# Designing a minibinder against a UspA domain

The target was a UspA domain-containing protein from Burkholderiaceae, a member of the universal stress protein family.

Target sequence: MTTLSHMLLLYDGTAESQAALSRCKQLSLALKAHVDVVSVVDPDSANANCAGMLSELAYAYLEELGRRTLSTAVDELIQHGVTAHGYLSVGCKADAIFRHAVSSPPDIVVIGHRLQRGLARWWRERPVHVDLADRLRGSTIVTVTLPDA

The binder was a 64-residue miniprotein.

Starting sequence: MKEKVSVKEKKIKKDGKDYIKVTFKDEDGNELLSLELEADPSVKHTISYSNEKYPEPTKYEFKN

Predicted complex (target, then binder):
């Protein structure tokens, strides 16, 4: 079987992830690659609060928003002739991406990032794509960065 | 101390649009990966390349 390119796109509906989606679309068409779109819901919730039924309703609501966000990206890819599948994960972004990549290793990972400019860049937290480069050796990581302004 | 993976860029045009072709090669000059990215001054692209033979990442950063 001819090796097919497999791409993973992290998408959360932010402007930087939309820029990443645009590049993922262009690359997947050129490479004839299929794309796994991963969206992550992190219910920051105090669902340990005593209102368990309310926590279940809030959880279902967050999942629905996550699925709509995911569907936006997947539908755009499919409309442009890209083979794409969507995956909704719950939890921390880095862990969710790593779990997906281990179970279904991509050739290329596409991630959006917003650059901090000037002195503020000295205080920024370590970006997700840097952490993933250390953990996903053997994969190509394409980072699409928007300027801070 | 030899560089294990090298990277080069080349400007190309397709259908009236500007692209940058980025090519990663091994120490013998064999092509490992080639990507064509539409040129867009409003965004910056960074590529971190590695594979099974060259697990240490080689980074390419577009003009910024």

The site lay along the target's strand from Thr140 to Leu146, the loop leading into it, and a nearby helix carrying Arg23, Gln26 and Leu27. All structures and binding effects described here were predicted, and none was measured.

At the start, the binder's fourth strand paired with that target strand, with binder Lys44, Thr46 and Ser48 making backbone hydrogen bonds to target Thr145, Thr143 and Ile141. The binder's third strand faced the helix, and binder Asp40 formed a salt bridge with target Arg23. Each mutant was built from the working design, the best binder up to that point, and compared with it.

## H45Y

Binder His45, in the fourth strand, hydrogen-bonded to target Arg23 and packed against it. Checked in silico, H45Y looked like an upgrade, and it became the working design.

Tyr45 kept both interactions and also packed on target Val144. The larger ring probably covered more nonpolar surface while still offering a polar group to the arginine. Nearby, binder Glu36 and Glu38 lost their backbone hydrogen bonds to target Gln26, which Glu38 now bonded through its side chain.

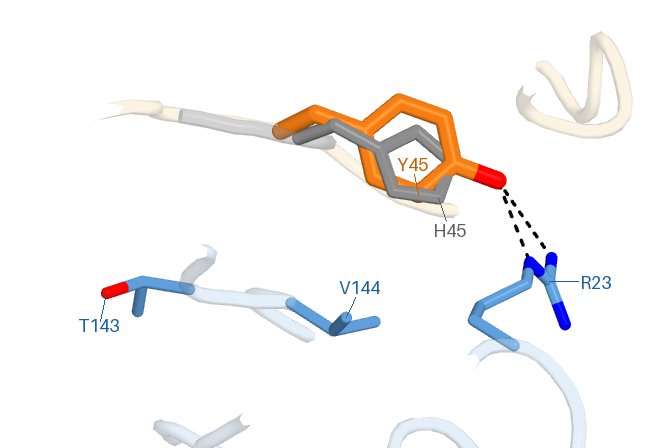
H45Y is shown with target Arg23, Thr143 and Val144, with the old side chain in gray, the new one in orange and target residues in blue. Throughout, dashed lines are the polar contacts of just the one model drawn; only those that persist from model to model count as bonds in the text.

## K59E

Binder Lys59, in the fifth strand, had no steady contact with the target. K59E left the binder equally good by prediction and was not kept.

Glu59 only grazed target Ala133. Reversing the charge probably mattered little because neither side chain had a close charged partner on the target.

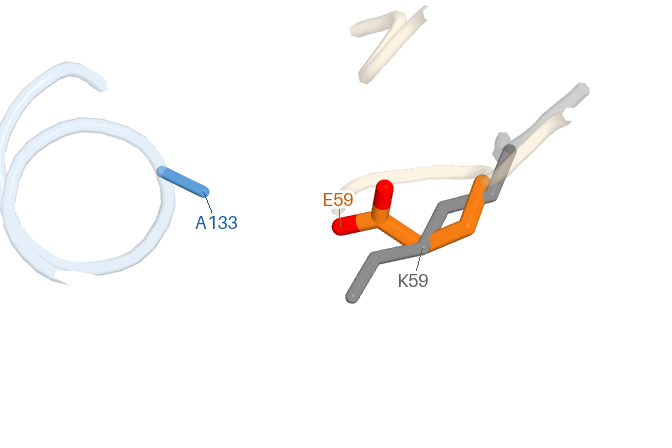
K59E is shown with target Ala133.

## V43Q

Binder Val43, in the loop before the fourth strand, brushed target Arg23, Val144, Thr145 and Leu146. Once V43Q was made, the modelled interaction was weakened, so valine stayed.

Gln43 hydrogen-bonded to target Arg23 and packed on Val144 and Leu146, and binder Glu38 gained backbone hydrogen bonds to the target helix. However, binder Leu35 lost its packing on target Leu27. That loss, or the cost of placing an amide against nonpolar side chains, may have outweighed the gains.

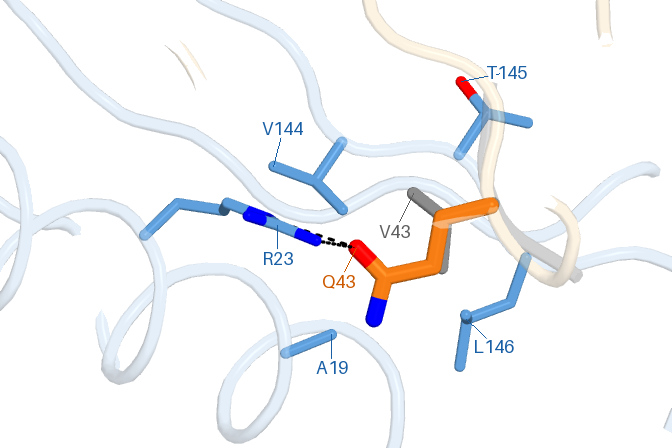
V43Q is shown with target Arg23, Val144, Thr145 and Leu146.

## K44N

Binder Lys44 paired through its backbone with target Thr145. In silico, K44N looked like a wash, and the working design was unchanged.

Asn44 made the same backbone hydrogen bond. Strand pairing uses main-chain atoms, which probably explained why a shorter, uncharged side chain served equally well.

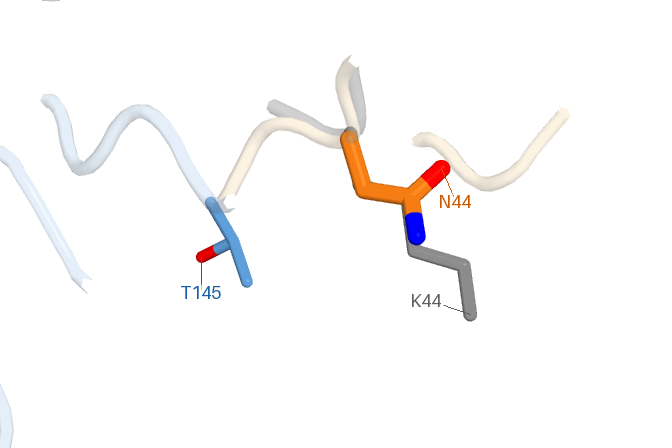
K44N is shown with target Thr145.

## L35W, E38H and I47L

Binder Leu35 packed on target Leu27, binder Glu38 hydrogen-bonded to target Gln26, and binder Ile47 packed on target Val142. Together, L35W, E38H and I47L left a much weaker predicted binder and were discarded.

No reliable pose emerged, so the new contacts were unknown. Tryptophan may have crowded the nonpolar patch, histidine may have bonded poorly, or leucine may have supported the strand less well than isoleucine. The mutant could not distinguish these possibilities.

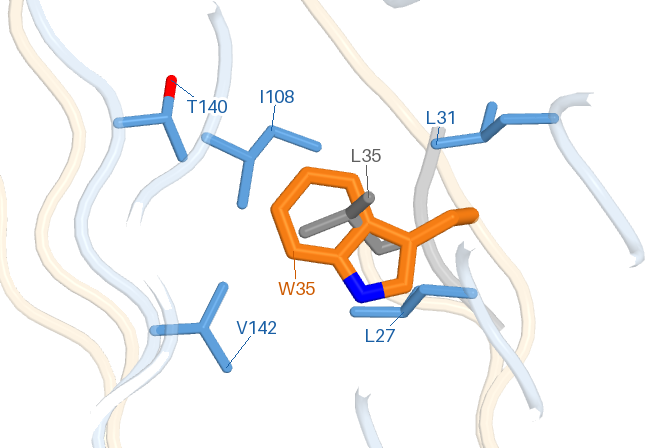
L35W is shown with target Leu27, Leu31, Ile108, Thr140 and Val142.

## I47Q

Binder Ile47 lay in the middle of the pairing strand, against target Val142. With I47Q alone, the predicted interaction was severely undermined, and isoleucine was retained.

The complex could not be placed with confidence. Isoleucine is nonpolar and branches at its beta carbon, a shape that favors strands. Glutamine gave up both properties, and either could have mattered here.

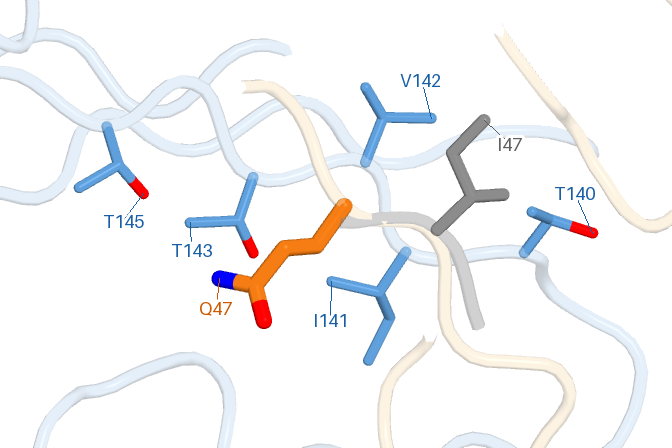
I47Q is shown with target Thr140, Ile141, Val142, Thr143 and Thr145.

## L33M, L37V and D40R

Binder Leu33 and Leu37 packed on target Thr140 and Leu27, respectively, while binder Asp40 paired with target Arg23. The combination of L33M, L37V and D40R looked like a downgrade in silico and was dropped.

Met33 touched target Leu4 as well as Thr140, and Val37 packed on target Arg23 instead of Leu27. Arg40 put a positive charge close to that same arginine. Binder Glu36 and Glu38 regained backbone bonds to target Gln26, while the Glu38 side-chain bond disappeared. Charge repulsion was a plausible cause, though the altered packing could also have contributed.

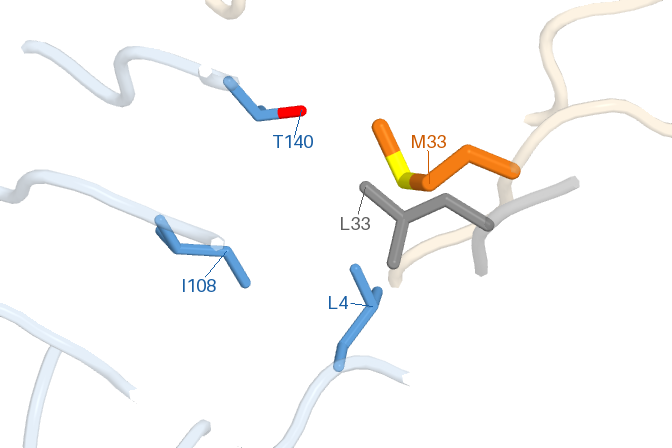
L33M is shown with target Leu4, Ile108 and Thr140.

## D40E, Y45E and I47W

Binder Asp40 and Tyr45 both engaged target Arg23, with Tyr45 also covering target Val144, and binder Ile47 rested on target Val142. D40E, Y45E and I47W made the binder far weaker in the prediction, and none was kept.

The pose shifted. Glu40 scarcely reached target Arg23, Glu45 took over the salt bridge, and Trp47 packed on target Leu27 and Val142. Binder Phe24 met target Leu4, but binder Leu33 and Glu38 lost their contacts with target Thr140 and Gln26. The bulky tryptophan may have displaced the binder, although losing the tyrosine ring could also have been costly.

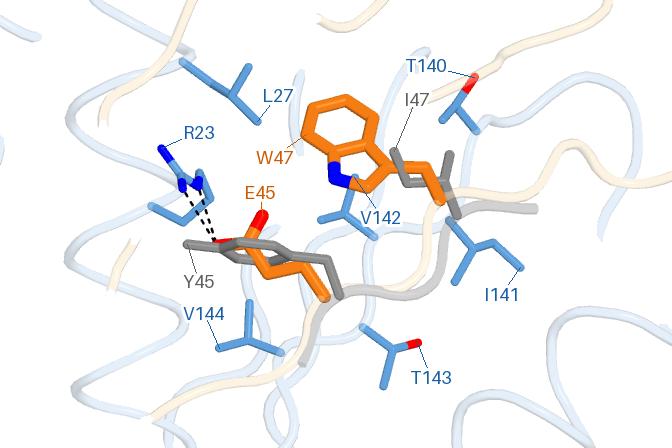
Y45E and I47W are shown with target Arg23, Leu27, Val142 and Val144.

## P55N

Binder Pro55, in the loop after the fourth strand, lightly touched target Arg137. Once P55N was made, predicted binding fell sharply, so proline stayed.

The mutant had no dependable pose, and so faint a contact did not explain the result. Proline restricts the backbone, and it may have held this loop in a useful shape.

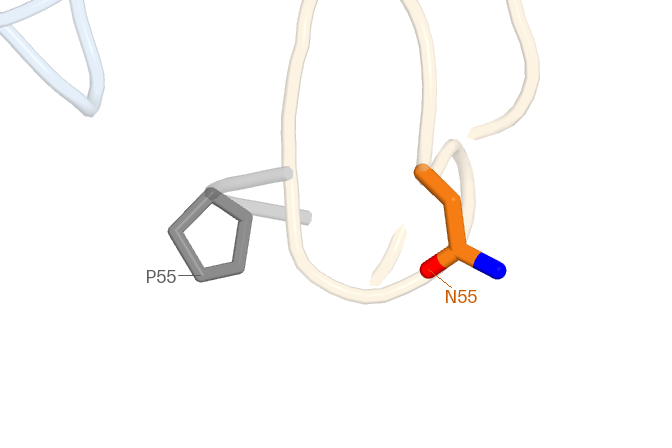
P55N is shown with the mutant laid onto the earlier design's pose, with no target residue close enough to draw.

## N51Q

Binder Asn51, in the same loop, grazed target Gly138. Checked in silico, N51Q looked like a major downgrade and was set aside.

The binder's position became uncertain, which the contacts again did not explain. Asparagine often stabilizes turns by bonding to nearby backbone, and the longer glutamine may have been unable to do so.

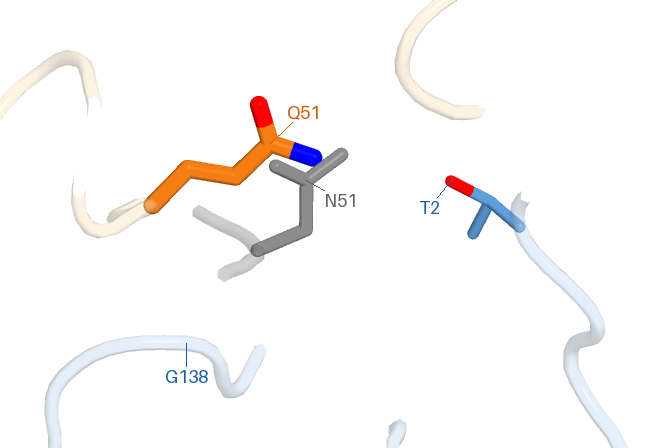
N51Q is shown with target Thr2 and Gly138.

## T46V, P55T and E56K

Binder Thr46 paired through its backbone with target Thr143, while binder Pro55 and Glu56 brushed target Arg137. T46V, P55T and E56K left a far weaker modelled binder and were not carried forward.

In a shifted pose, Val46 lost the backbone pairing, and neither Thr55 nor Lys56 held a steady target contact. Binder Glu38 and Ile47 also lost their hold on target Gln26 and Val142. The result fitted a structural role for the proline, but the lost hydroxyl or the positive charge near target Arg137 might also have contributed.

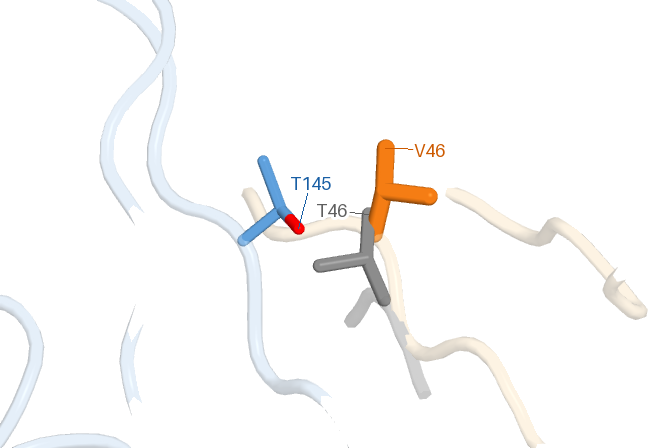
T46V is shown with target Thr145, with the old binder laid onto the new pose.

## L35P, E38K and N51K

Binder Leu35, Glu38 and Asn51 met target Leu27, Gln26 and, faintly, Gly138. Once L35P, E38K and N51K were made, the computed interaction was badly undermined, and the mutant was discarded.

No convincing pose was found. Proline lacks the backbone NH used in sheet bonding and may have broken the third strand. The mutant also reversed a charge near the target helix and replaced Asn51, already seen to be sensitive, so no single cause could be assigned.

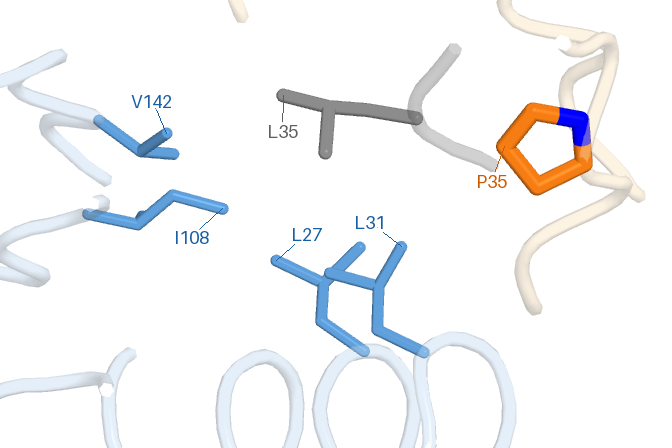
L35P is shown with target Leu27, Leu31, Ile108 and Val142, with the mutant laid onto the earlier design's pose.

## E9Q, S48T and Y49F

Binder Glu9, in the first strand, had no steady target contact. Binder Ser48 paired with the backbone of target Ile141, and binder Tyr49 packed on target Thr140. In silico, E9Q, S48T and Y49F looked like an upgrade, and all three joined H45Y in the working design.

Gln9 still made no steady contact, Thr48 kept the pairing, and Phe49 only grazed target Thr140. Binder Ser50 gained backbone pairing with target Thr140, and binder Glu56 formed a salt bridge with target Arg137, although binder Ile47 no longer packed on target Val142. Threonine's preference for strands may have helped extend the pairing, but none of these mutations was tested alone.

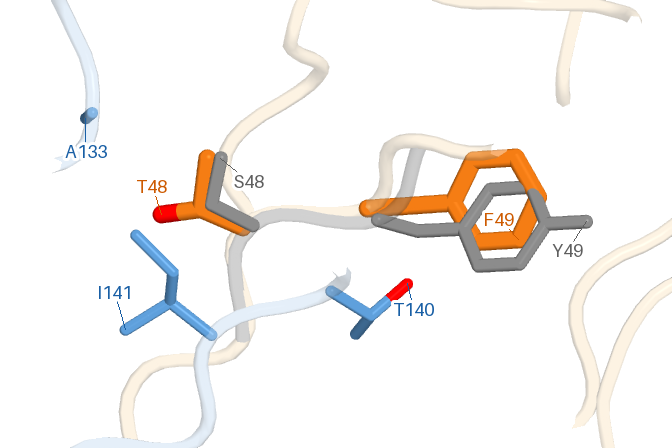
S48T and Y49F are shown with target Ala133, Thr140 and Ile141.

## S50G

Binder Ser50 packed on target Gly138 and hydrogen-bonded to its backbone, while its own backbone bonded to target Thr140. S50G left an equally good predicted binder, and serine was retained.

Gly50 lost the contacts with target Gly138 but kept those with Thr140. The main chain therefore seemed to supply most of this position's value.

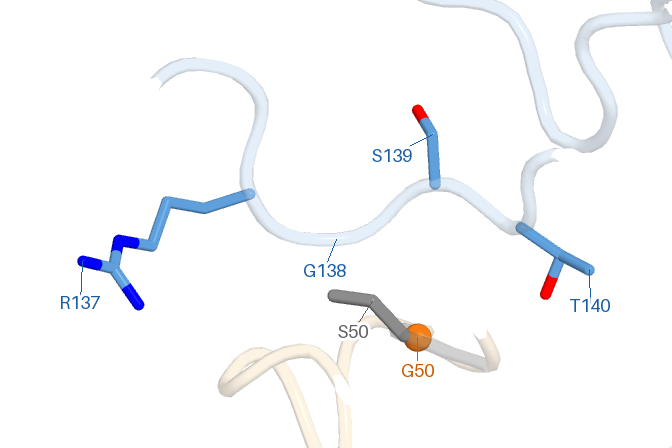
S50G is shown with target Arg137, Gly138, Ser139 and Thr140.

## I12V

Binder Ile12, in the first strand, made no lasting contact with the target. With I12V, the modelled interaction was preserved, and the working design stayed as it was.

Val12 also stayed clear of the target. Valine kept the branched, nonpolar character and presumably supported the strand equally well.

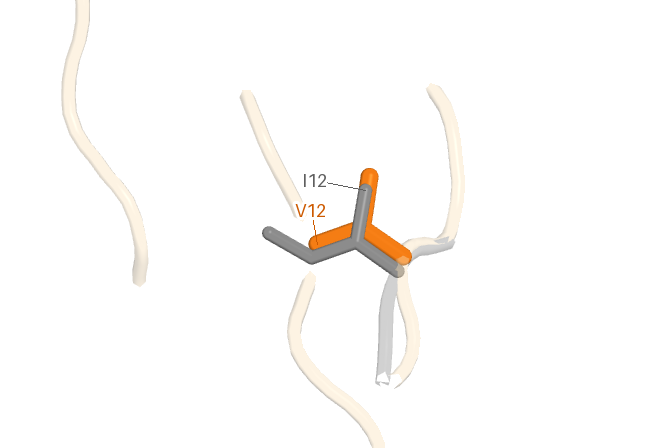
I12V is shown, with no target residue close enough to draw.

## L33T, Y45I and F49N

Binder Leu33 packed on target Leu4 and Thr140, binder Tyr45 engaged target Arg23 and Val144, and binder Phe49 brushed target Thr140. Checked in silico, L33T, Y45I and F49N looked like a large downgrade and were dropped.

No trustworthy pose remained. The mutant made two nonpolar positions polar and removed the ring and hydroxyl that had met target Arg23. Any of these losses could have loosened the interface or the binder's own fold.

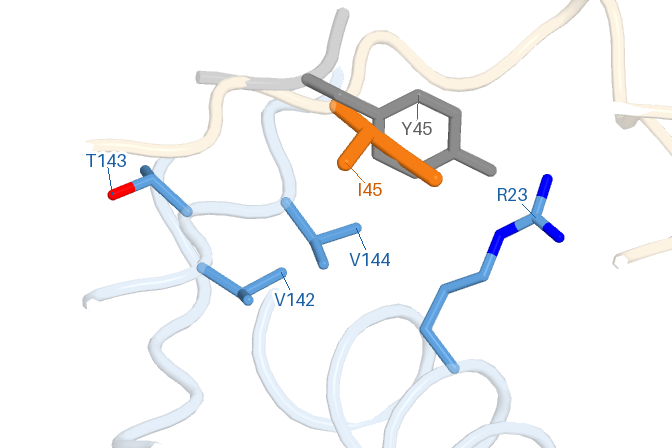
Y45I is shown with target Arg23, Val142, Thr143 and Val144.

## Y19A, E38D and D40S

Binder Tyr19, in the second strand, grazed target Gln26, to which binder Glu38 hydrogen-bonded. Binder Asp40 held the salt bridge with target Arg23. Y19A, E38D and D40S left predicted binding about the same and were not adopted.

Ala19 lost contact, Asp38 kept the bond to target Gln26, and Ser40 only skimmed target Arg23. The salt bridge thus appeared dispensable in this combination. Its loss alone was therefore unlikely to explain the earlier D40R mutant, where repulsion or changed packing remained better candidates.

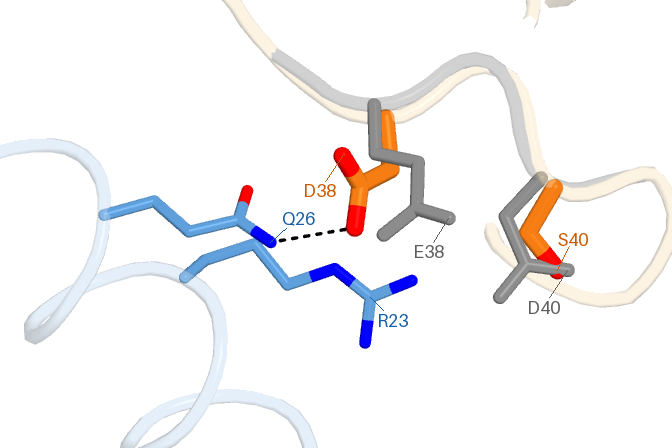
E38D and D40S are shown with target Arg23 and Gln26.

## E52D

Binder Glu52, a loop residue, lightly touched target Gly138. Once E52D was made, the computed interaction was essentially unchanged, and glutamate stayed.

Asp52 made the same faint contact. With the charge conserved and no specific partner to reach, side-chain length probably mattered little.

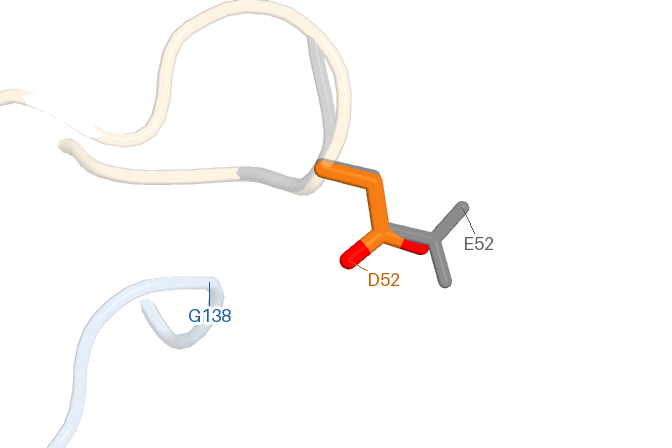
E52D is shown with target Gly138.

## S42N, Y45E and T48F

Binder Ser42 brushed target Thr145, Leu146 and Pro147. Binder Tyr45 engaged target Arg23 and Val144, and binder Thr48 paired with target Ile141. In silico, S42N, Y45E and T48F looked like a severe downgrade and were discarded.

The binder moved, and Asn42 only grazed the end of the target strand. Glu45 now paired with the backbone of target Thr145, and Phe48 packed on target Leu27 and Val142, suggesting that the strands had slipped out of register. Binder Leu33 and Leu35 lost their packing, and new contacts from binder Lys2 and Phe24 evidently did not compensate. The ring at position 48 may have been drawn to the nonpolar patch, though the loss of Tyr45 could also have driven the shift.

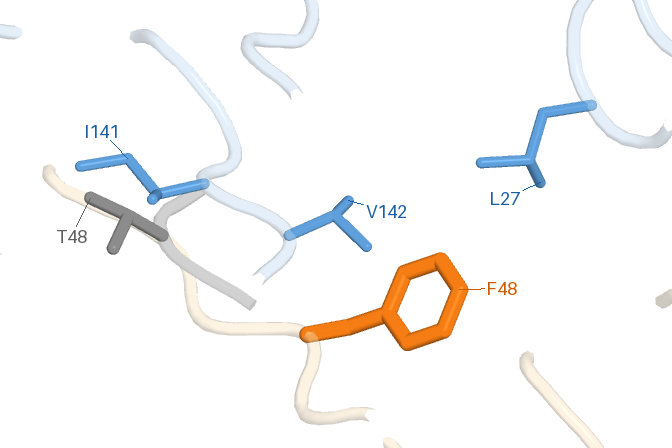
T48F is shown with target Leu27, Ile141 and Val142, with the old binder laid onto the new pose.

## The final design

The best design carried E9Q, H45Y, S48T and Y49F. It was predicted to bind far better than the starting design, with a confidently modelled interface.

Final sequence: MKEKVSVKQKKIKKDGKDYIKVTFKDEDGNELLSLELEADPSVKYTITFSNEKYPEPTKYEFKN

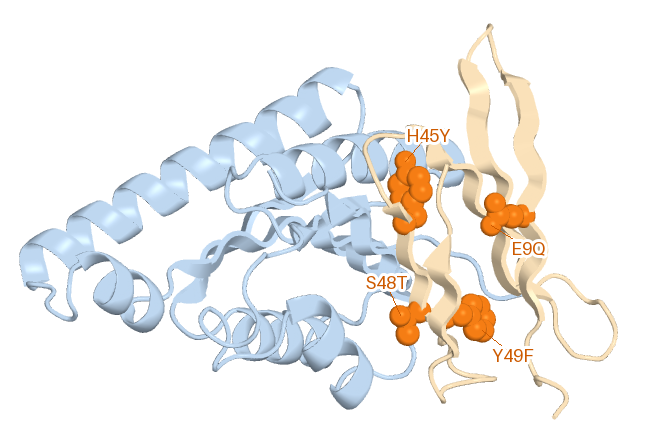
The final complex is shown with the target in pale blue, the binder in pale orange and the side chains that differ from the start as orange spheres.

## What this target wants from a binder

The predictions favored a binder strand paired in register with the target's, through backbone bonds from binder positions 44, 46, 48 and 50 to target Thr145, Thr143, Ile141 and Thr140. Threonine suited 46 and 48, while 44 accepted asparagine and 50 accepted glycine. The clearest side-chain preference was tyrosine at binder position 45, where it could bond to target Arg23 and cover Val144.

Nonpolar packing came from binder Leu33 against target Leu4 and Thr140, binder Leu35 and Leu37 against target Leu27, and binder Val43 against target Val144 and Leu146. Either acidic residue at binder position 38 could bond to target Gln26. Binder Asp40 and Glu56 complemented target Arg23 and Arg137, though the Asp40 salt bridge appeared optional.

The predictions also favored keeping binder Ile47, Asn51 and Pro55, perhaps for the binder's own shape, since none made a firm target contact in the final design. They argued against glutamine at 43 or 47 and, on the weaker evidence of combined mutations, against bulky rings at 35, 47 or 48, proline in the third strand, and positive charges facing the target's arginines. New contacts were no guarantee of better predicted binding, especially when they came with a displaced pose.